Designing a minibinder against a Geobacillus Mrr domain protein

The target is a type IV restriction endonuclease Mrr domain-containing protein from Geobacillus, possibly just one domain of it. Its site is mostly helical, a small hydrophobic patch bordered by polar and charged residues.

Target sequence: MEFEQLVYLYLKSTGWQPIKTPEAKDGGVDIVVTNKADGLKIAVQVKHYYRSKSQVTVKDIRELDSAKKNHGCIGTWFITSGTFTNAALVEADMRKMRTSDITYVETKILPWREHQARKHQKSHS

Starting binder, 67 residues in two helices: MSKEELEKLYDEKEKEMEREFAKFMEEVKKKGGNISEEEYQKMFDKLLEIFAPISQELDKIEELLAQ

In silico complex, binder last:
């Protein structure tokens, strides 16, 4: 399963109301979600690093922040299967951007996927 | 300034941010386990004051690259 698709399904199942954005990638928003508490839209970028030591950089943070307006979003959320540079985390903090790295994926998303698979096995059997 | 020169300057500014973060972390380490939450926040706010003008320089570089 593609990483972006995995993140989309996770967000949908946890109540975030995600919508995929197939628009041209001019700085890239992959998913738009709505925060149920206040109805505000959040621009989500998803970046998968296969086996690279590459990290999300300040440039990547700034690109997402710039792109959010094209999708009517006030909030931003960067999700990666890797890590962020320290400067990228500070930049994200300055912009009030939510960040989720490999730790979030391993502790939130993958356990959710495993639980869903167990439920389907029990139902089928 | 050429695109290549602007991109190099951008990279240099990102490296400057990493160096400033490293300095901040060395200062935190010198305090050890005795730093209060208030003192830590003051130190972090000073780091943000350093980052802000660098971020504004990145704004200018991005505008030039978009021409």
């Amino acid at each position: 399963m593609e990483f972006e698709q995995l993140v989309y399904l996770y967000l949908k199942s946890t109540g975030w109301q995600p919508i995929k954005t197939p628009e041209a990638k001019d700085g890239g928003v992959d998913i738009v979600v709505t925060n149920k508490a206040d109805g505000l839209k959040i621009a989500v970028q998803v970046k998968h690093y296969y086996r690279s030591k590459s990290q999300v950089t300040v440039k990547d943070i700034r690109e997402l922040d710039s792109a959010k307006k094209n999708h009517g979003c006030i909030g931003t959320w960067f999700i990666t299967s890797g890590t962020f540079t320290n400067a990228a985390l500070v930049e994200a903090d300055m912009r009030k951007m939510r960040t989720s790295d490999i730790t979030y994926v391993e502790t939130k998303i993958l356990p959710w996927r495993e639980h869903q698979a167990r439920k389907h096995q029990k139902s089928h059997s | 300034m050429s695109k290549e020169e602007l991109e190099k300057l951008y990279d240099e500014k990102e490296k400057e941010m990493e160096r400033e973060f490293a300095k901040f972390m060395e200062e935190v380490k010198k305090k050890g386990g005795n730093i209060s939450e208030e003192e830590y926040q003051k130190m972090f706010d000073k780091l943000l004051e350093i980052f802000a003008p660098i971020s504004q320089e990145l704004d200018k570089i991005e505008e030039l690259l978009a021409q």

On the target, Ala87, Val90 and Met94 form the patch, with Arg62, Thr85, Glu91 and Asp93 nearby. Nothing here has been assayed; all structures and effects on binding are a model's predictions. Each trial alters the template, the best design so far. Residues belong to the binder unless marked as the target's.

Trial 1. What do Phe21→Leu, Leu48→Met, Phe51→Trp and Asp59→Glu do together?

Prediction: The design ranks far lower, with no reliable pose. The first three positions covered the target's hydrophobic patch, so reshaping them may spoil the fit, though no single substitution can be blamed.

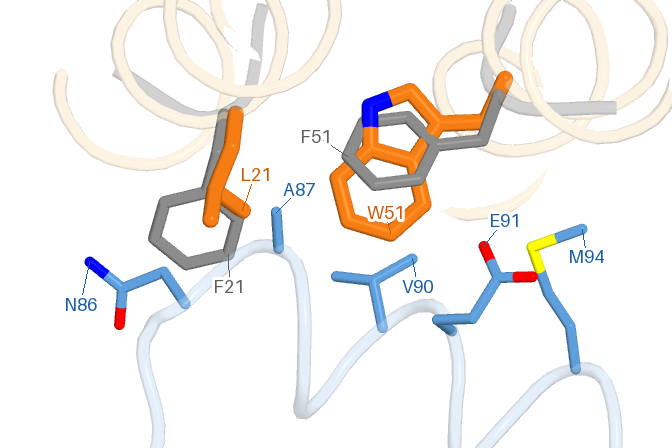
Phe51→Trp and Phe21→Leu on the template's pose near target Asn86, Val90 and Met94, with old side chains gray, new ones orange and target residues blue. In every panel, a dashed line is a polar contact in that particular model; a bond that most other predictions lack is treated as absent in the text.

Trial 2. How does Leu48→Phe, in helix 2, fare?

Prediction: Predicted affinity falls. Leucine rests on target Met94, while phenylalanine also reaches target Val90 and Asp93. The added contacts do not explain the loss.

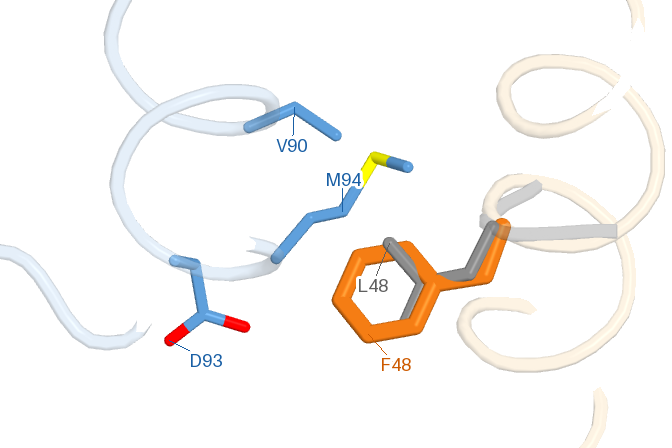
Leu48→Phe beside target Val90, Asp93 and Met94.

Trial 3. What follows from Phe44→Tyr, one helical turn away?

Prediction: It is computed to be strongly favorable and enters the template. The ring still lies against target Asp93 and now also hydrogen-bonds to it. The added hydroxyl, a good donor for a carboxylate, probably accounts for the gain.

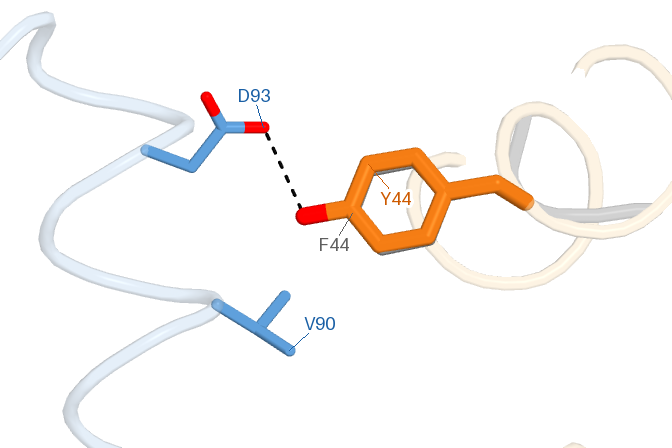
Phe44→Tyr beside target Val90 and Asp93.

Trial 4. What about Met17→Val, Leu48→Ile, Phe51→Leu and Leu58→Ser?

Prediction: The set is predicted to be very harmful, and the binder cannot be placed with confidence. The old side chains touched target Val58, Arg62 and the hydrophobic patch; shorter or differently branched ones may leave gaps.

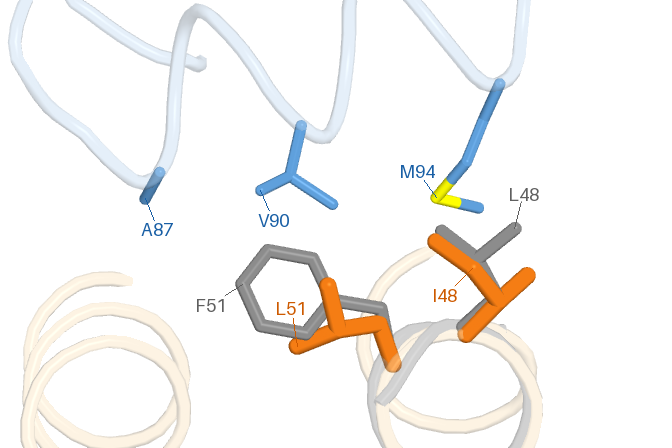
Phe51→Leu and Leu48→Ile on the template's pose near target Ala87, Val90 and Met94.

Trial 5. What does Ser55→Arg do in helix 2?

Prediction: Predicted affinity falls sharply. Serine hydrogen-bonded to target Arg62 and Glu91. Arginine forms a salt bridge with target Glu91 and touches target Met94, but approaches the positive target Arg62 and Arg95. The binder shifts, and Phe51 loses target Ala87 and Met94, which may contribute to the loss in this sequence.

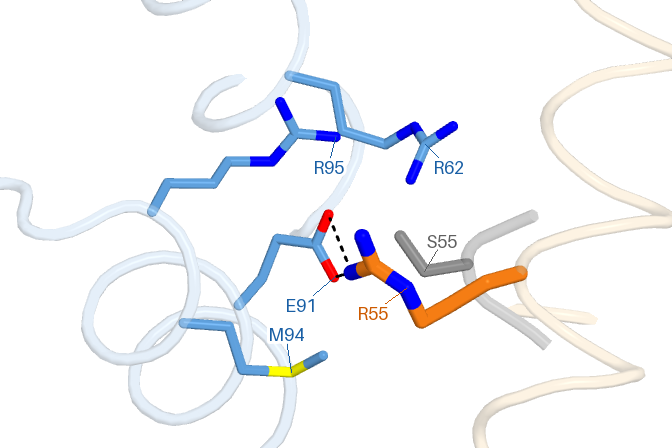
Ser55→Arg among target Arg62, Glu91, Met94 and Arg95.

Trial 6. How do Phe21→Tyr, Leu48→Glu, Leu58→Phe and Asp59→Ala fare?

Prediction: They are computed to be highly unfavorable, leaving the pose uncertain. Possible causes include putting a charge against target Met94 and removing Asp59's salt bridge to target Arg62.

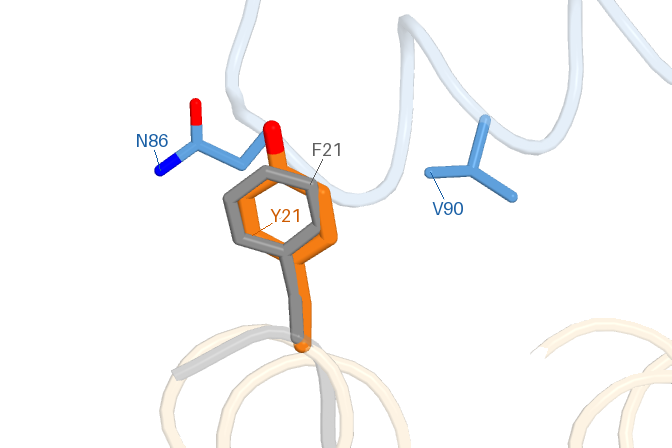
Phe21→Tyr on the template's pose near target Asn86 and Val90.

Trial 7. What comes of Glu18→Ile, Ser55→Gly, Leu58→Phe and Glu62→Gln?

Prediction: The variant ranks much lower and has no dependable placement. Isoleucine cannot make Glu18's hydrogen bonds to target Thr85 and Ala87, glutamine lacks the charge that paired with target Arg62, and glycine tends to weaken helices. Any of these could matter.

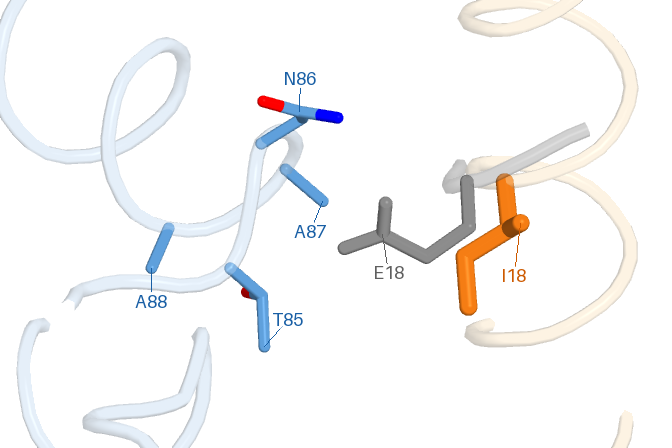
Glu18→Ile on the template's pose near target Thr85, Asn86 and Ala87.

Trial 8. What is the effect of Tyr44→Lys?

Prediction: Predicted affinity is lower. Lysine makes a salt bridge with target Asp93 but gives up the ring's packing. Opposite charge apparently cannot replace tyrosine's combination of packing and hydrogen bonding.

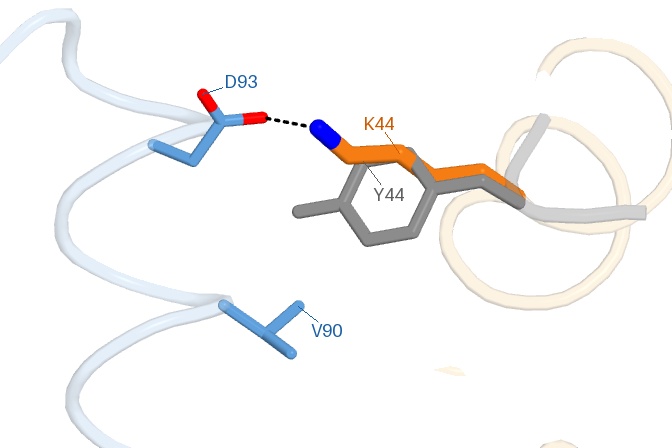
Tyr44→Lys beside target Val90 and Asp93.

Trial 9. How does Phe21→Ser, in helix 1, fare?

Prediction: It is predicted to be harmless, but brings no clear gain and is not kept. Serine still touches target Asn86 but not target Val90. Meanwhile Glu18 gains packing against target Thr85, and Tyr10 loses its hydrogen bond to target Arg62. This ring seems dispensable.

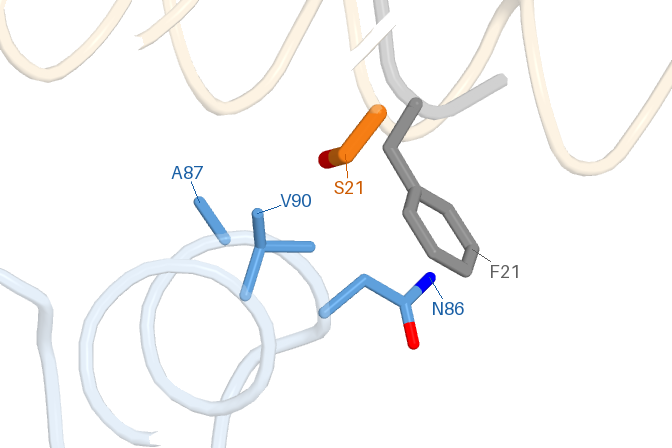
Phe21→Ser beside target Asn86, Ala87 and Val90.

Trial 10. What do Glu14→Ala, Glu18→Gln, Phe51→Tyr and Ala52→Lys do?

Prediction: Predicted affinity is far lower. The binder adopts another pose, with Ala14 on target Ile74, Gln18 on target Gly39 and Leu40, and Tyr51 on target His71 and Gly72. Both glutamates had hydrogen-bonded to the target's backbone, at Lys59 and Ala87, so they may help set the pose.

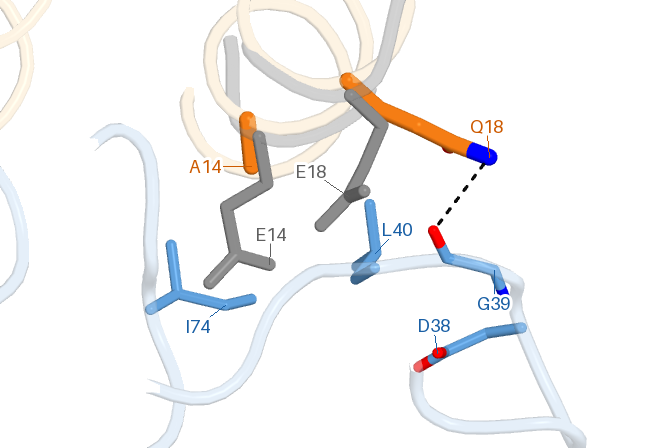
Glu18→Gln and Glu14→Ala near target Gly39, Leu40 and Ile74, with the template overlaid.

Trial 11. What happens with Ser55→Phe?

Prediction: It is computed to be unfavorable. The ring meets target Val90 and Met94 and the backbone still bonds to target Arg62, but serine's side-chain hydrogen bonds vanish. Tyr10 and Glu14 also lose bonds to target Arg62 and Lys59. The new packing apparently does not repay these polar losses.

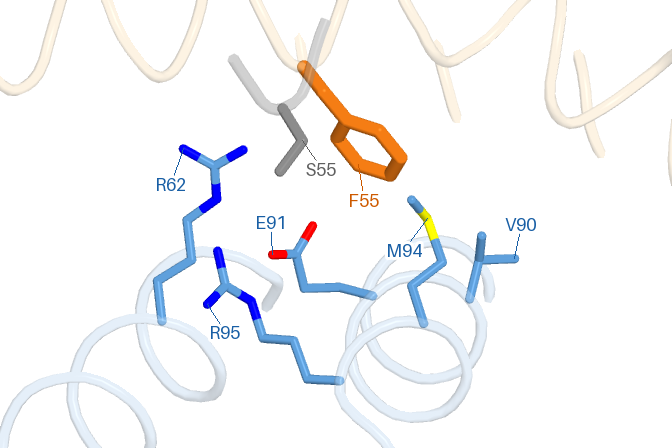
Ser55→Phe among target Arg62, Val90, Glu91 and Met94.

Trial 12. How does Tyr44→Leu compare with the template?

Prediction: It ranks far lower. Leucine makes no lasting contact, probably being too short and nonpolar for target Asp93. Farther along the helix, Phe51 loses target Met94 and Ser55 loses its bond to target Glu91.

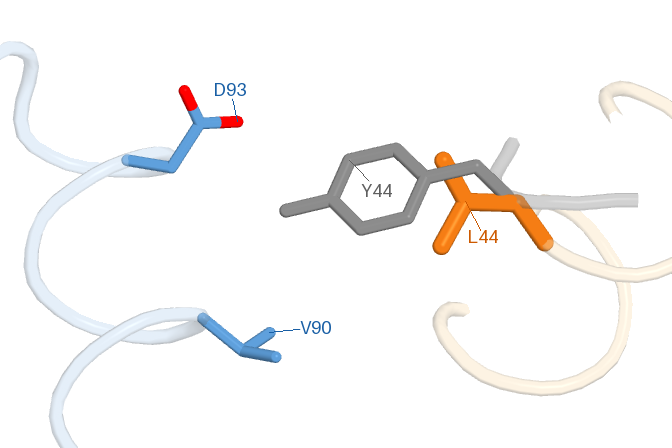
Tyr44→Leu beside target Val90 and Asp93.

Trial 13. What results from Glu14→Gln, Met17→Phe, Glu18→Gln and Glu62→Asp?

Prediction: Predicted affinity falls steeply. The binder relocates, with both glutamines on target Leu40 and Asp62 paired with target Lys69. Replacing both glutamates in helix 1 again accompanies a different pose, although neither is tested alone.

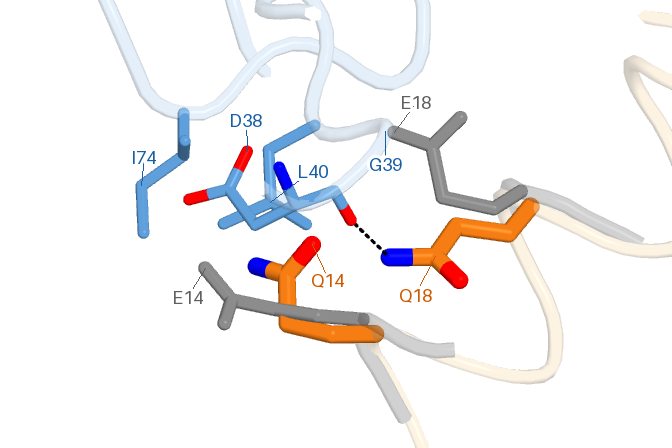
Glu18→Gln and Glu14→Gln near target Gly39 and Leu40, with the template overlaid.

Trial 14. What does Tyr44→Ala do?

Prediction: It is predicted to be severely harmful, and no trustworthy pose emerges. A methyl group offers target Asp93 neither ring nor donor, which supports reading Tyr44 as an anchor.

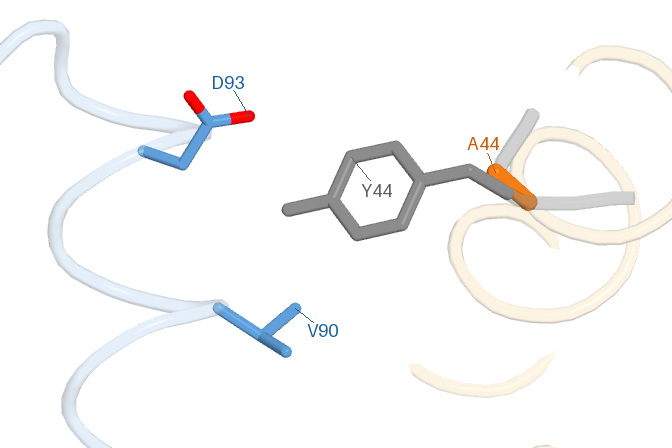
Tyr44→Ala with target Val90 and Asp93.

Trial 15. What about Asp11→Ala, Glu37→Lys, Ser55→Arg and Gln56→Lys?

Prediction: Predicted affinity rises, and all four enter the template. Arg55 again trades serine's hydrogen bonds for a salt bridge to target Glu91 and contact with target Met94, close to target Arg62 and Arg95. The other three positions have no stable target contact before or after. Glu18 gains contacts with target Thr85 and Asn86, Met17 moves from target Val58 to target Ala87, and Tyr10 and Phe51 lose contacts with target Arg62 and Ala87, respectively.

Arg55 alone ranked far lower in trial 5, so its companions collectively make the difference. They might act through overall charge or helix stability, but the contacts do not settle this.

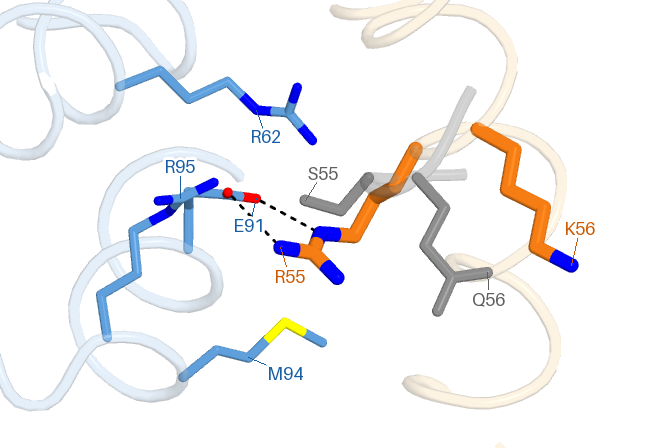
Ser55→Arg and Gln56→Lys with target Arg62, Glu91, Met94 and Arg95.

Trial 16. How do Met17→Leu, Glu27→Lys, Asn34→Gly and Asp45→Asn fare?

Prediction: Predicted affinity is about unchanged, and the template stays. Leucine takes over methionine's nonpolar contact with target Ala87, and the other positions do not engage the target, which probably explains the tolerance.

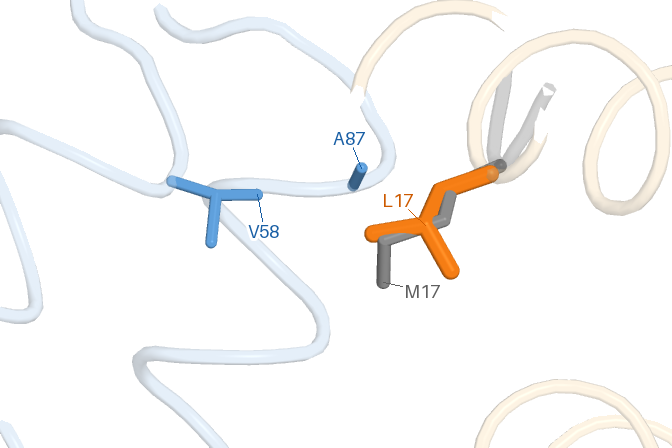
Met17→Leu beside target Val58 and Ala87.

Trial 17. What follows from Glu18→Val, Leu48→Ala, Asp59→Ser and Glu62→Trp?

Prediction: The set is computed to be strongly unfavorable, with no convincing pose. It removes the carboxylate bonded to target Thr85, Asn86 and Ala87, the leucine on target Met94, and both acids paired with target Arg62. Their separate costs are unknown.

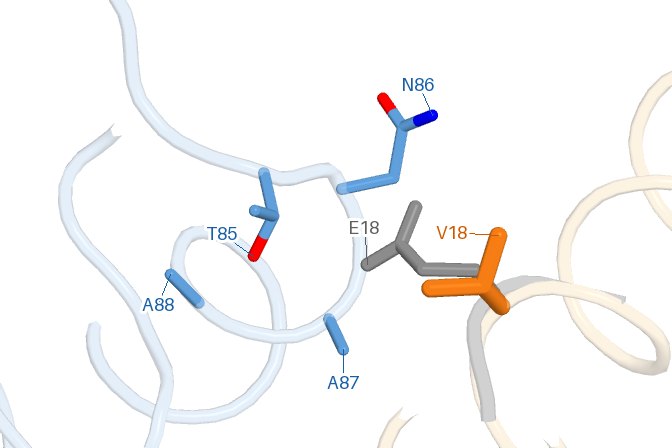
Glu18→Val on the template's pose near target Thr85, Asn86 and Ala87.

Trial 18. What does Glu62→Asp do alone?

Prediction: It ranks about level and is not carried forward. The shorter acid keeps the salt bridge to target Arg62, suggesting that either length serves and that this substitution alone does not explain trial 13.

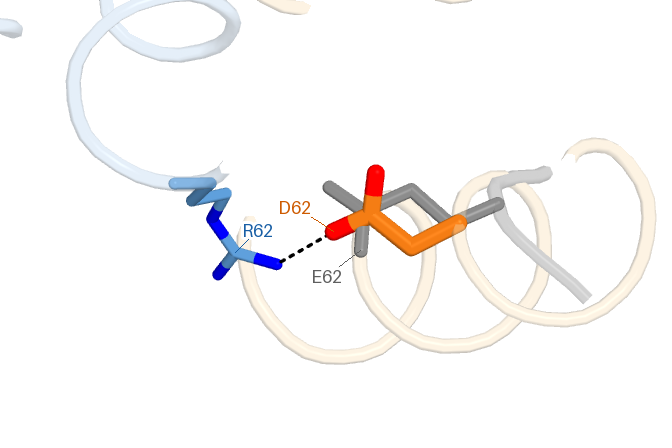
Glu62→Asp beside target Arg62.

The best design comes from trial 15 and carries Asp11→Ala, Glu37→Lys, Phe44→Tyr, Ser55→Arg and Gln56→Lys. It ranks far higher than the start, and its interface is predicted with confidence.

Final sequence: MSKEELEKLYAEKEKEMEREFAKFMEEVKKKGGNISKEEYQKMYDKLLEIFAPIRKELDKIEELLAQ

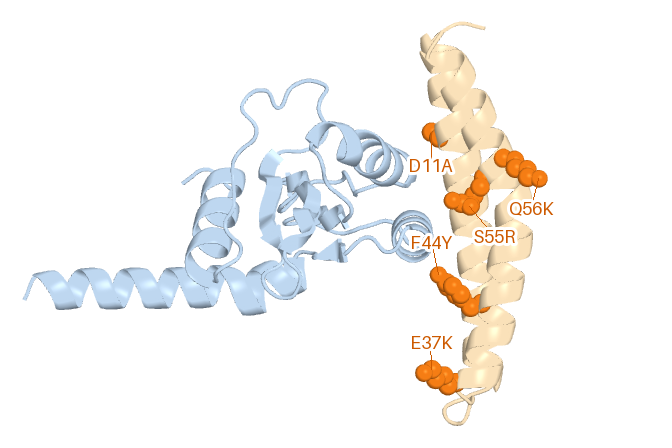
The final complex, target pale blue and binder pale orange, with side chains that differ from the start as orange spheres.

The predictions most clearly favor tyrosine at position 44, packing on target Val90 and hydrogen-bonding to target Asp93; phenylalanine, lysine, leucine and alanine all rank lower. They favor Leu48 and Phe51 over the hydrophobic patch, Glu14 and Glu18 against the target's backbone, and Leu58 with acids at 59 and 62 around target Arg62, though most of that evidence comes from combined substitutions. Position 55 appears to want a polar partner for target Glu91: serine, or arginine when accompanied by Ala11, Lys37 and Lys56. Position 17 tolerates leucine, and position 21 serine. The predictions argue against phenylalanine at 48 or 55, replacing Glu14 and Glu18 together, and changing several interface contacts at once.